# Substitutions in a minibinder designed against RsbW

The target is the serine/threonine-protein kinase RsbW from Litchfieldia.

Target sequence: MNPIQMNIQSEEDIERAMFITKNIAEELGYQFKNILQLQLVTEEACTNAYEHCIREGFDSYQVTWNITADSFEIYVTQPGSMFPIIQKEEVILGLRGRGLILMFHIMDKVVVRQQGEYTELYMVKEREESLSEFI

Starting minibinder sequence: QSSSSESERRRAFRIGPRLPILIQLLQKLLEDGDDEEIIEDVIDYIMDSVEELVEVVEELERQ

Predicted structure:
Amino acid sequence: MNPIQMNIQSEEDIERAMFITKNIAEELGYQFKNILQLQLVTEEACTNAYEHCIREGFDSYQVTWNITADSFEIYVTQPGSMFPIIQKEEVILGLRGRGLILMFHIMDKVVVRQQGEYTELYMVKEREESLSEFI
Amino acid sequence: QSSSSESERRRAFRIGPRLPILIQLLQKLLEDGDDEEIIEDVIDYIMDSVEELVEVVEELERQ
């Protein structure tokens, strides 16, 4: 499957991104529980990027879905730096940081990278079953 | 038509899609007997989301 990309310019586009995640995961045969988890991660990543863009005056950001034989990859590319958000840890680690906690719990890999004038949030969920599940 | 009132309605619409998904996930986690840690995290997120929604409604009612 070729990578899918979408520009996010509104709150409605975040819902569309969640729908795209759902459809891709359904087509690949993910279990319902995992589809819900991926939707939550998509919403959290997009909402954080959206709030950053509003705060800093940027027009849009991009979401990319990249599917391999072994993994479901989602990355969010936004203009500017994530450092100001990190330095406001009180906002992220407070009561409103629950989504980030779930993101780290759900996804097997979460990496933030600075690439020139853009910041990338890179998330991977591997397709391996846990030893506690039997299919 | 105030911009403040419209802003609070948009907050509610952001919480609206999240909450049903969290509830469905909680149901599935409980049915499967999943790890208590993730169940507690999901419950916490539901509670925070409900609290935020109540705050939005209360603010809209004051306007």

All structures and binding outcomes described here come from computation, and none has been measured.

## Trial 1: R18E + I21V + L22F

R18E + I21V + L22F ranks far worse than the starting design, which serves as the reference. In the reference, binder Arg18 forms a salt bridge with target Glu43, binder Ile21 lies against target Leu36, Gln39 and Leu40, and binder Leu22 also meets Leu40. The variant cannot be placed reliably. Charge repulsion and a reshaped hydrophobic contact are both plausible causes.

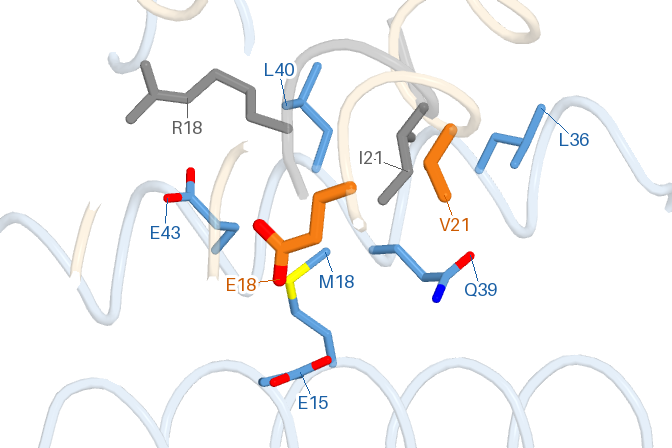
I21V and R18E near target Leu36, Gln39, Leu40 and Glu43, with old side chains in gray, new ones in orange and target residues in blue. These views use one predicted model apiece and draw its polar contacts as dashes; the text follows the consensus of the predictions, so the two can differ.

## Trial 2: R18F + K28E

R18F + K28E also ranks far lower, with no dependable binding geometry. Phenylalanine cannot keep the salt bridge to target Glu43, while glutamate replaces the binder lysine resting against target Lys33. Any benefit from an opposite charge there is not apparent.

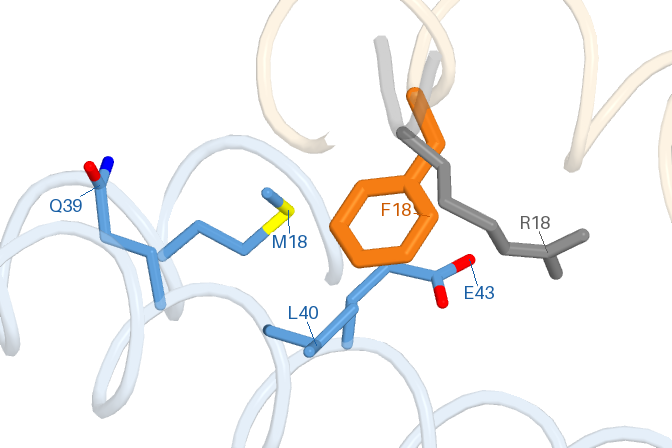
R18F with target Met18, Gln39, Leu40 and Glu43.

## Trial 3: R10W + L29T

R10W + L29T is predicted to bind more weakly. Binder Arg10 only grazes target Glu11, whereas tryptophan covers Glu11, Ile14, Tyr50 and Glu51. The smaller binder Thr29, however, nearly loses target Lys33. Binder Arg14 gives up its salt bridge to Glu11, and binder Ile38 and Val42 leave target His105 and Leu102. These losses may outweigh the added aromatic surface.

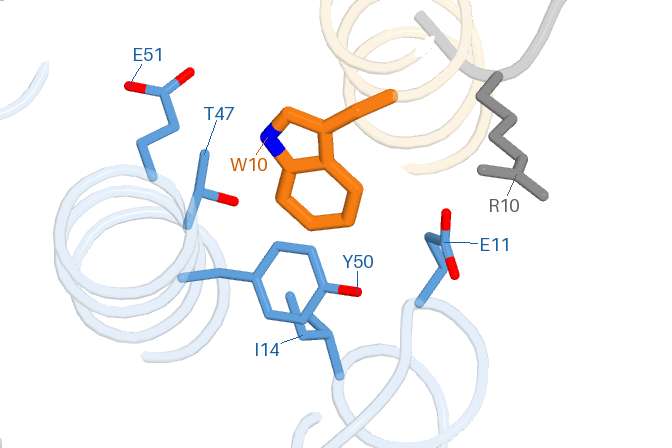
R10W with target Glu11, Ile14, Tyr50 and Glu51.

## Trial 4: I21L + V42F

With I21L + V42F, the design ranks far worse and its position becomes uncertain. Leucine changes the branching of the side chain facing target Leu36, Gln39 and Leu40. Phenylalanine adds considerable bulk where binder Val42 meets target Leu102, so crowding is possible.

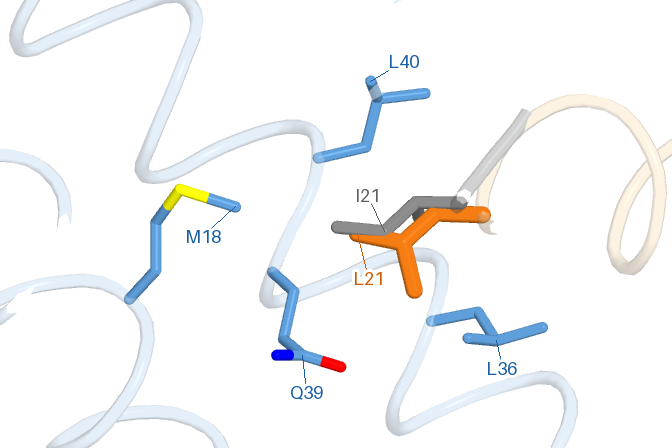
I21L with target Met18, Leu36, Gln39 and Leu40.

## Trial 5: R10N + R14Y + L25N

R10N + R14Y + L25N ranks far lower, and the binder shifts. Its Asn10 remains marginal, and its Tyr14 trades the salt bridge with target Glu11 for contact with Glu11 and Glu15 and a hydrogen bond to Glu43. Binder Asn25 touches target Phe32 and Leu36, where leucine spans Lys33, Leu36 and Gln37. Binder Ile21 also loses Leu36 and Gln39, suggesting that the new polar interaction comes at the expense of central packing.

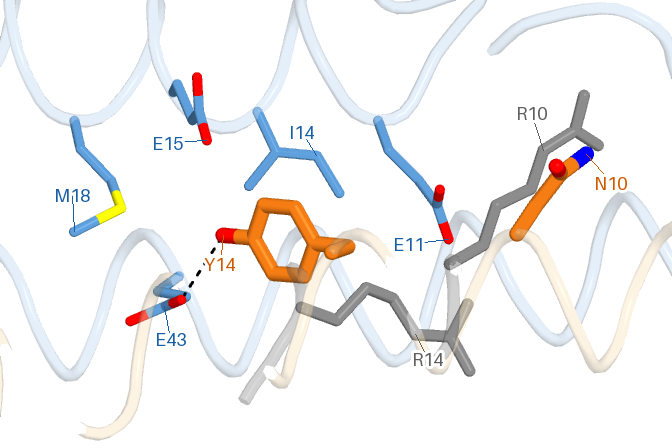
R14Y and R10N with target Glu11, Glu15 and Glu43.

## Trial 6: L25A + E55D

L25A + E55D ranks far worse and yields no trustworthy complex. Alanine removes most of the side chain lying against target Lys33, Leu36 and Gln37, and aspartate shortens the binder's reach toward its salt-bridge partner, target Arg96. Either change could contribute.

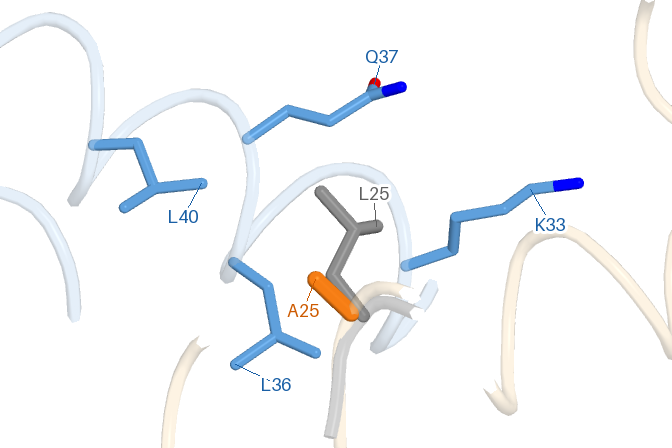
L25A, laid onto the earlier design's pose, with target Lys33, Leu36, Gln37 and Leu40.

## Trial 7: F13S + I38Y

F13S + I38Y is predicted to bind more tightly and becomes the reference. Binder Phe13 only brushes target Glu15, whereas serine hydrogen-bonds to target Glu11. Binder Tyr38 keeps isoleucine's contact with target His105 and adds a hydrogen bond to target Gln37, a pairing well suited to a ring tipped with a hydroxyl.

Binder Asp41 also settles against His105, although binder Glu37 loses that contact and binder Leu25 loses target Lys33 and Leu36. Both substitutions are carried forward, with their separate contributions unresolved.

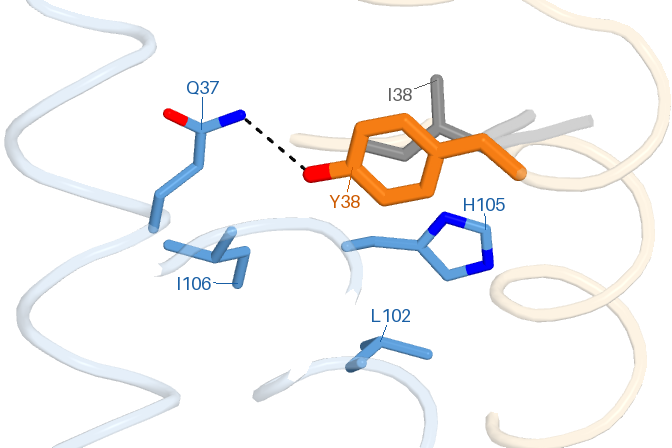
I38Y with target Gln37, Leu102, His105 and Ile106.

## Trial 8: R14L + L25A + D41E

Against the new reference, R14L + L25A + D41E ranks far lower, and no reliable placement emerges. Leucine cannot maintain the salt bridges from binder Arg14 to target Glu11 and Glu51, and alanine withdraws bulk beside target Gln37. Lengthening binder Asp41 may also upset its fit against target Ile101 and its hydrogen bond to target His105.

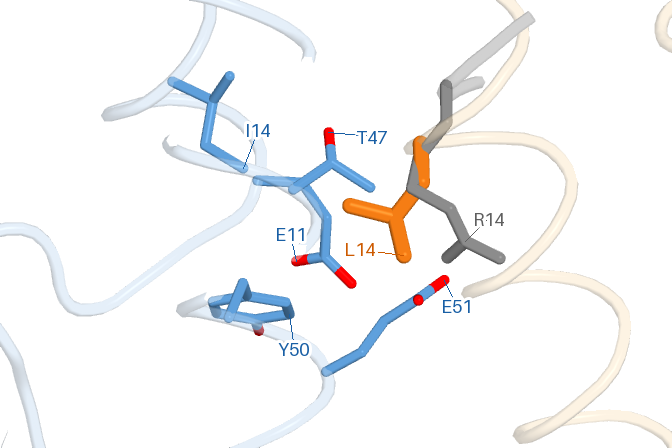
R14L with target Glu11, Ile14, Tyr50 and Glu51.

## Trial 9: L25A + D41L + E52I

L25A + D41L + E52I ranks far worse, again without a settled geometry. The side chain of binder Leu41 cannot hydrogen-bond to target His105, while binder Glu52 has no consistent contact to lose. L25A has now accompanied large declines with different partners, which implicates the missing leucine without isolating it.

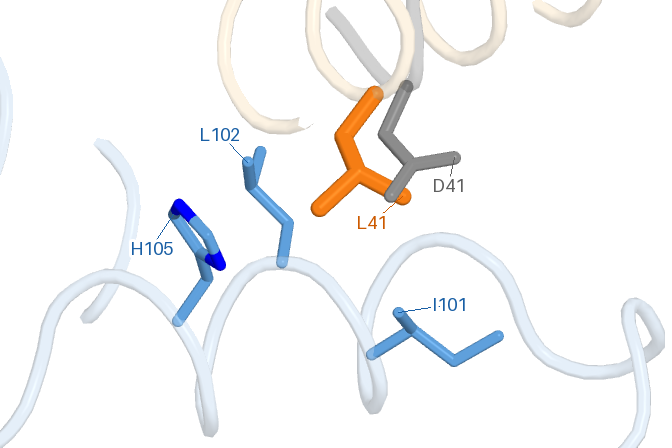
D41L with target Ile101, Leu102 and His105.

## Trial 10: S7E + P17L + I21L

S7E + P17L + I21L ranks higher, and all three substitutions enter the reference. Binder position 7 makes no lasting target contact with either side chain. Binder Leu17 keeps proline's contact with target Glu15 and extends to target Met18, a suitable hydrophobic partner. Replacing proline may also steady the first helix.

Binder Leu21 retains target Gln39 and Leu40 but not Leu36. Binder Leu25 gains Leu40, while binder Val42 loses target Leu102. Since I21L is acceptable here, suspicion for trial 4 falls on V42F, although the backgrounds differ.

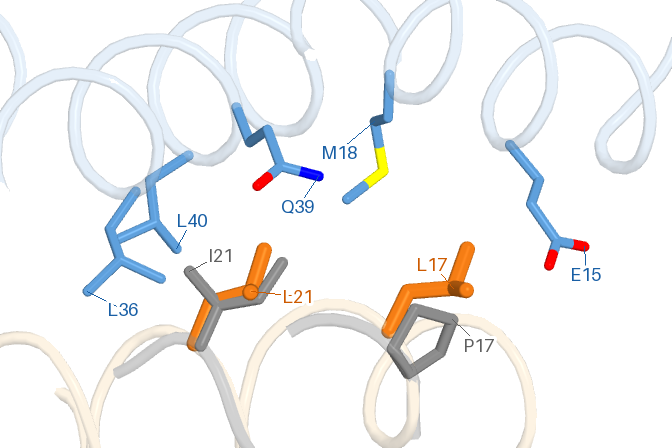
I21L and P17L with target Glu15, Met18, Gln39 and Leu40.

## Trial 11: Q24F + E37D + Y38R

Q24F + E37D + Y38R is predicted to bind far more weakly. Binder Phe24 meets target Leu36 just as glutamine does, and binder Asp37 loses an already faint contact with target His105. Binder Arg38 only skims target Gln37 and His105, without tyrosine's hydrogen bond. Binder Asp41 also loses its packing against target Ile101 and His105, hinting that the ring supports the neighbouring contacts.

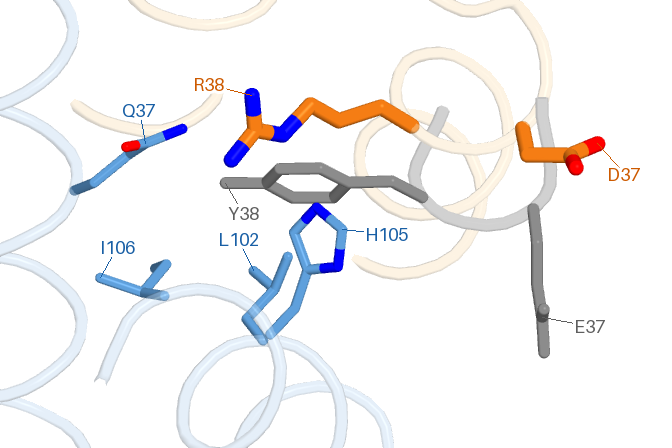
Y38R and E37D with target Gln37, Leu102 and His105.

## Trial 12: R18H + L22F + Y38R

R18H + L22F + Y38R ranks far lower and cannot be positioned with confidence. Binder Arg18 is by now only lightly engaged with target Leu40 and Glu43. The likelier costs are the larger side chain at binder position 22, against Leu40, and the loss of tyrosine beside target Gln37 and His105.

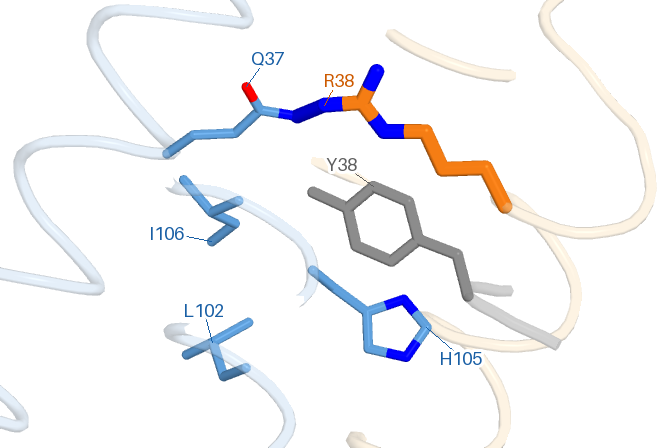
Y38R with target Gln37, Leu102, His105 and Ile106.

## Trial 13: R10M + E37H + Y38A

The combination R10M + E37H + Y38A ranks far worse. Binder Met10 keeps target Glu11 and adds Tyr50 and Ile54, but neither His37 nor Ala38 of the binder holds a stable contact. As in trial 11, binder Asp41 loses packing against target Ile101 and His105, and binder Leu25 leaves target Leu40. The extra contact at position 10 apparently cannot compensate.

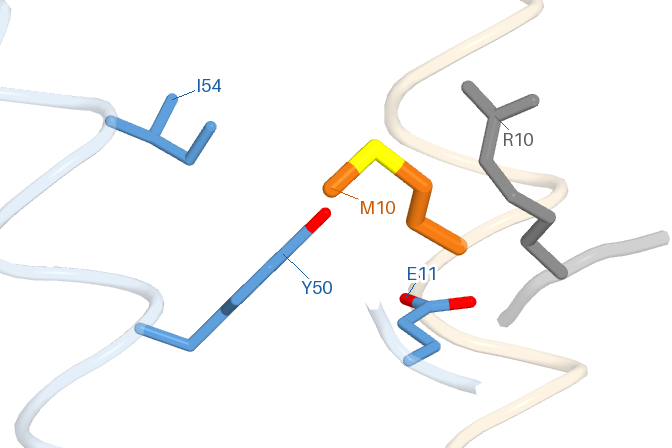
R10M with target Glu11, Tyr50 and Ile54.

## Trial 14: L17R + R18L + K28Y

L17R + R18L + K28Y ranks about level with the reference, which is retained. Binder Arg17 still meets target Met18 and forms salt bridges with target Glu11, Glu15 and Glu43. Binder Leu18 is as marginal as the arginine it replaces, and binder Tyr28 keeps target Lys33 while exchanging Phe32 for Leu36.

Binder Arg14 switches from Glu11 to target Glu43 and Glu44, binder Leu21 trades target Gln39 for Leu36, and binder Asp48 loses packing against target Arg98. Gains and losses may cancel. Arginine at position 18 appears dispensable in this setting, perhaps because Arg17 supplies a nearby charge.

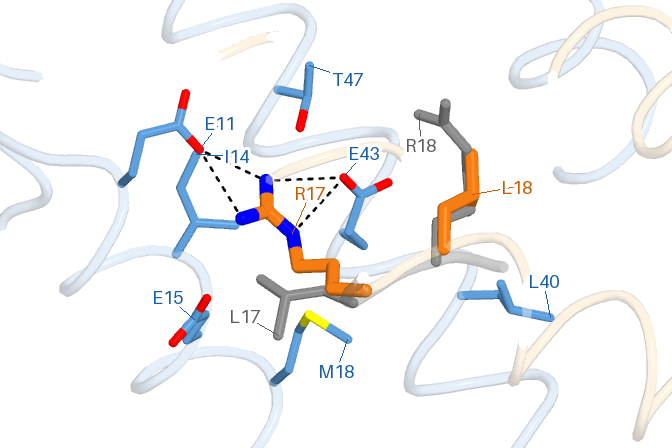
L17R and R18L with target Glu11, Glu15, Met18, Leu40 and Glu43.

## Trial 15: L21F + L22W + L29Y

L21F + L22W + L29Y ranks far lower. Each ring extends the binder's reach: Phe21 adds target Met18, Trp22 adds target Leu102, and Tyr29 lies against target Lys33 and hydrogen-bonds to target Gln37. Meanwhile, binder Tyr38 loses its own bond to Gln37, and binder Asp41 loses target Ile101 and its bond to His105. Bulk on the first helix seems to disturb the fit of the second.

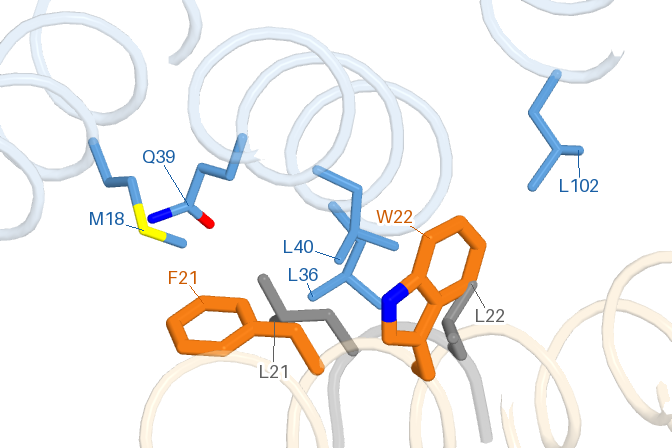
L21F and L22W with target Met18, Gln39, Leu40 and Leu102.

## Trial 16: L17A + E37K + Y38I

Weaker binding is predicted for L17A + E37K + Y38I. Binder Ala17 loses target Met18 and scarcely reaches Glu15. Binder Lys37 gains contact with target His105, but the restored Ile38 only brushes target Gln37, Leu102 and His105, and the hydrogen bond disappears. The decline is consistent with useful roles for the binder's Leu17, its Tyr38, or both.

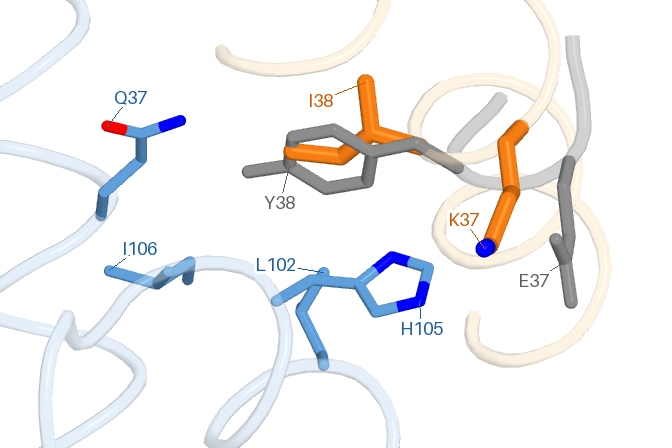
Y38I and E37K with target Gln37, Leu102 and His105.

## Trial 17: L21I + L22I + L25R

L21I + L22I + L25R ranks far worse, leaving the complex poorly defined. All three binder leucines meet target Leu40 in the reference. The isoleucines alter the shape of this cluster, and arginine brings a positive charge to it, close to target Lys33. That charge is a plausible but unconfirmed cause.

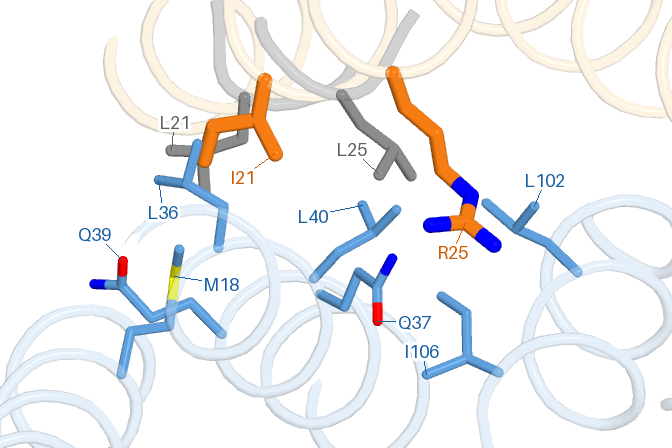
L25R and L21I with target Leu36, Gln37, Gln39 and Leu40.

## The final design

The best design is that of trial 10, carrying S7E + F13S + P17L + I21L + I38Y. It ranks far higher than the starting design, and its interface is predicted with confidence.

Final sequence: QSSSSEEERRRASRIGLRLPLLIQLLQKLLEDGDDEEYIEDVIDYIMDSVEELVEVVEELERQ

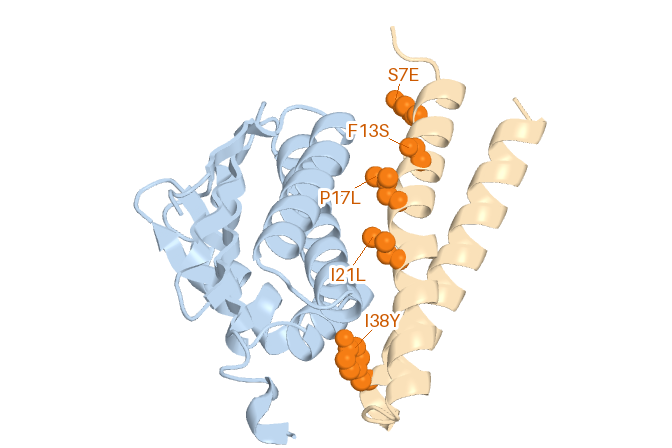
The final complex, with the target in pale blue, the binder in pale orange and side chains that differ from the start as orange spheres.

## What the predictions favor against RsbW

On the binder's first helix, the predictions favor leucines at positions 21, 22 and 25 around target Leu40, and a long side chain at 17, leucine or arginine, that reaches target Met18. On the second, they favor Tyr38 spanning target Gln37 and His105, with Asp41 hydrogen-bonded to His105.

Complementary charges flank this centre: binder Arg14 pairs with target Glu11, binder Asp32 and Asp34 with target Lys33, and binder Asp44 and Asp48 with target Arg98. Binder Tyr45 covers target Arg98, Gly99 and Leu102 and hydrogen-bonds to target Glu44. Of these residues only Arg14 is varied, so the others are supported by their modelled contacts alone.

Because substitutions always come in combination, the cautions are inferences. The predictions argue against small or polar residues at binder position 25, aromatic bulk at 22 or 42, replacing Tyr38, and adding contacts at the expense of those with target Leu40, Gln37 and His105.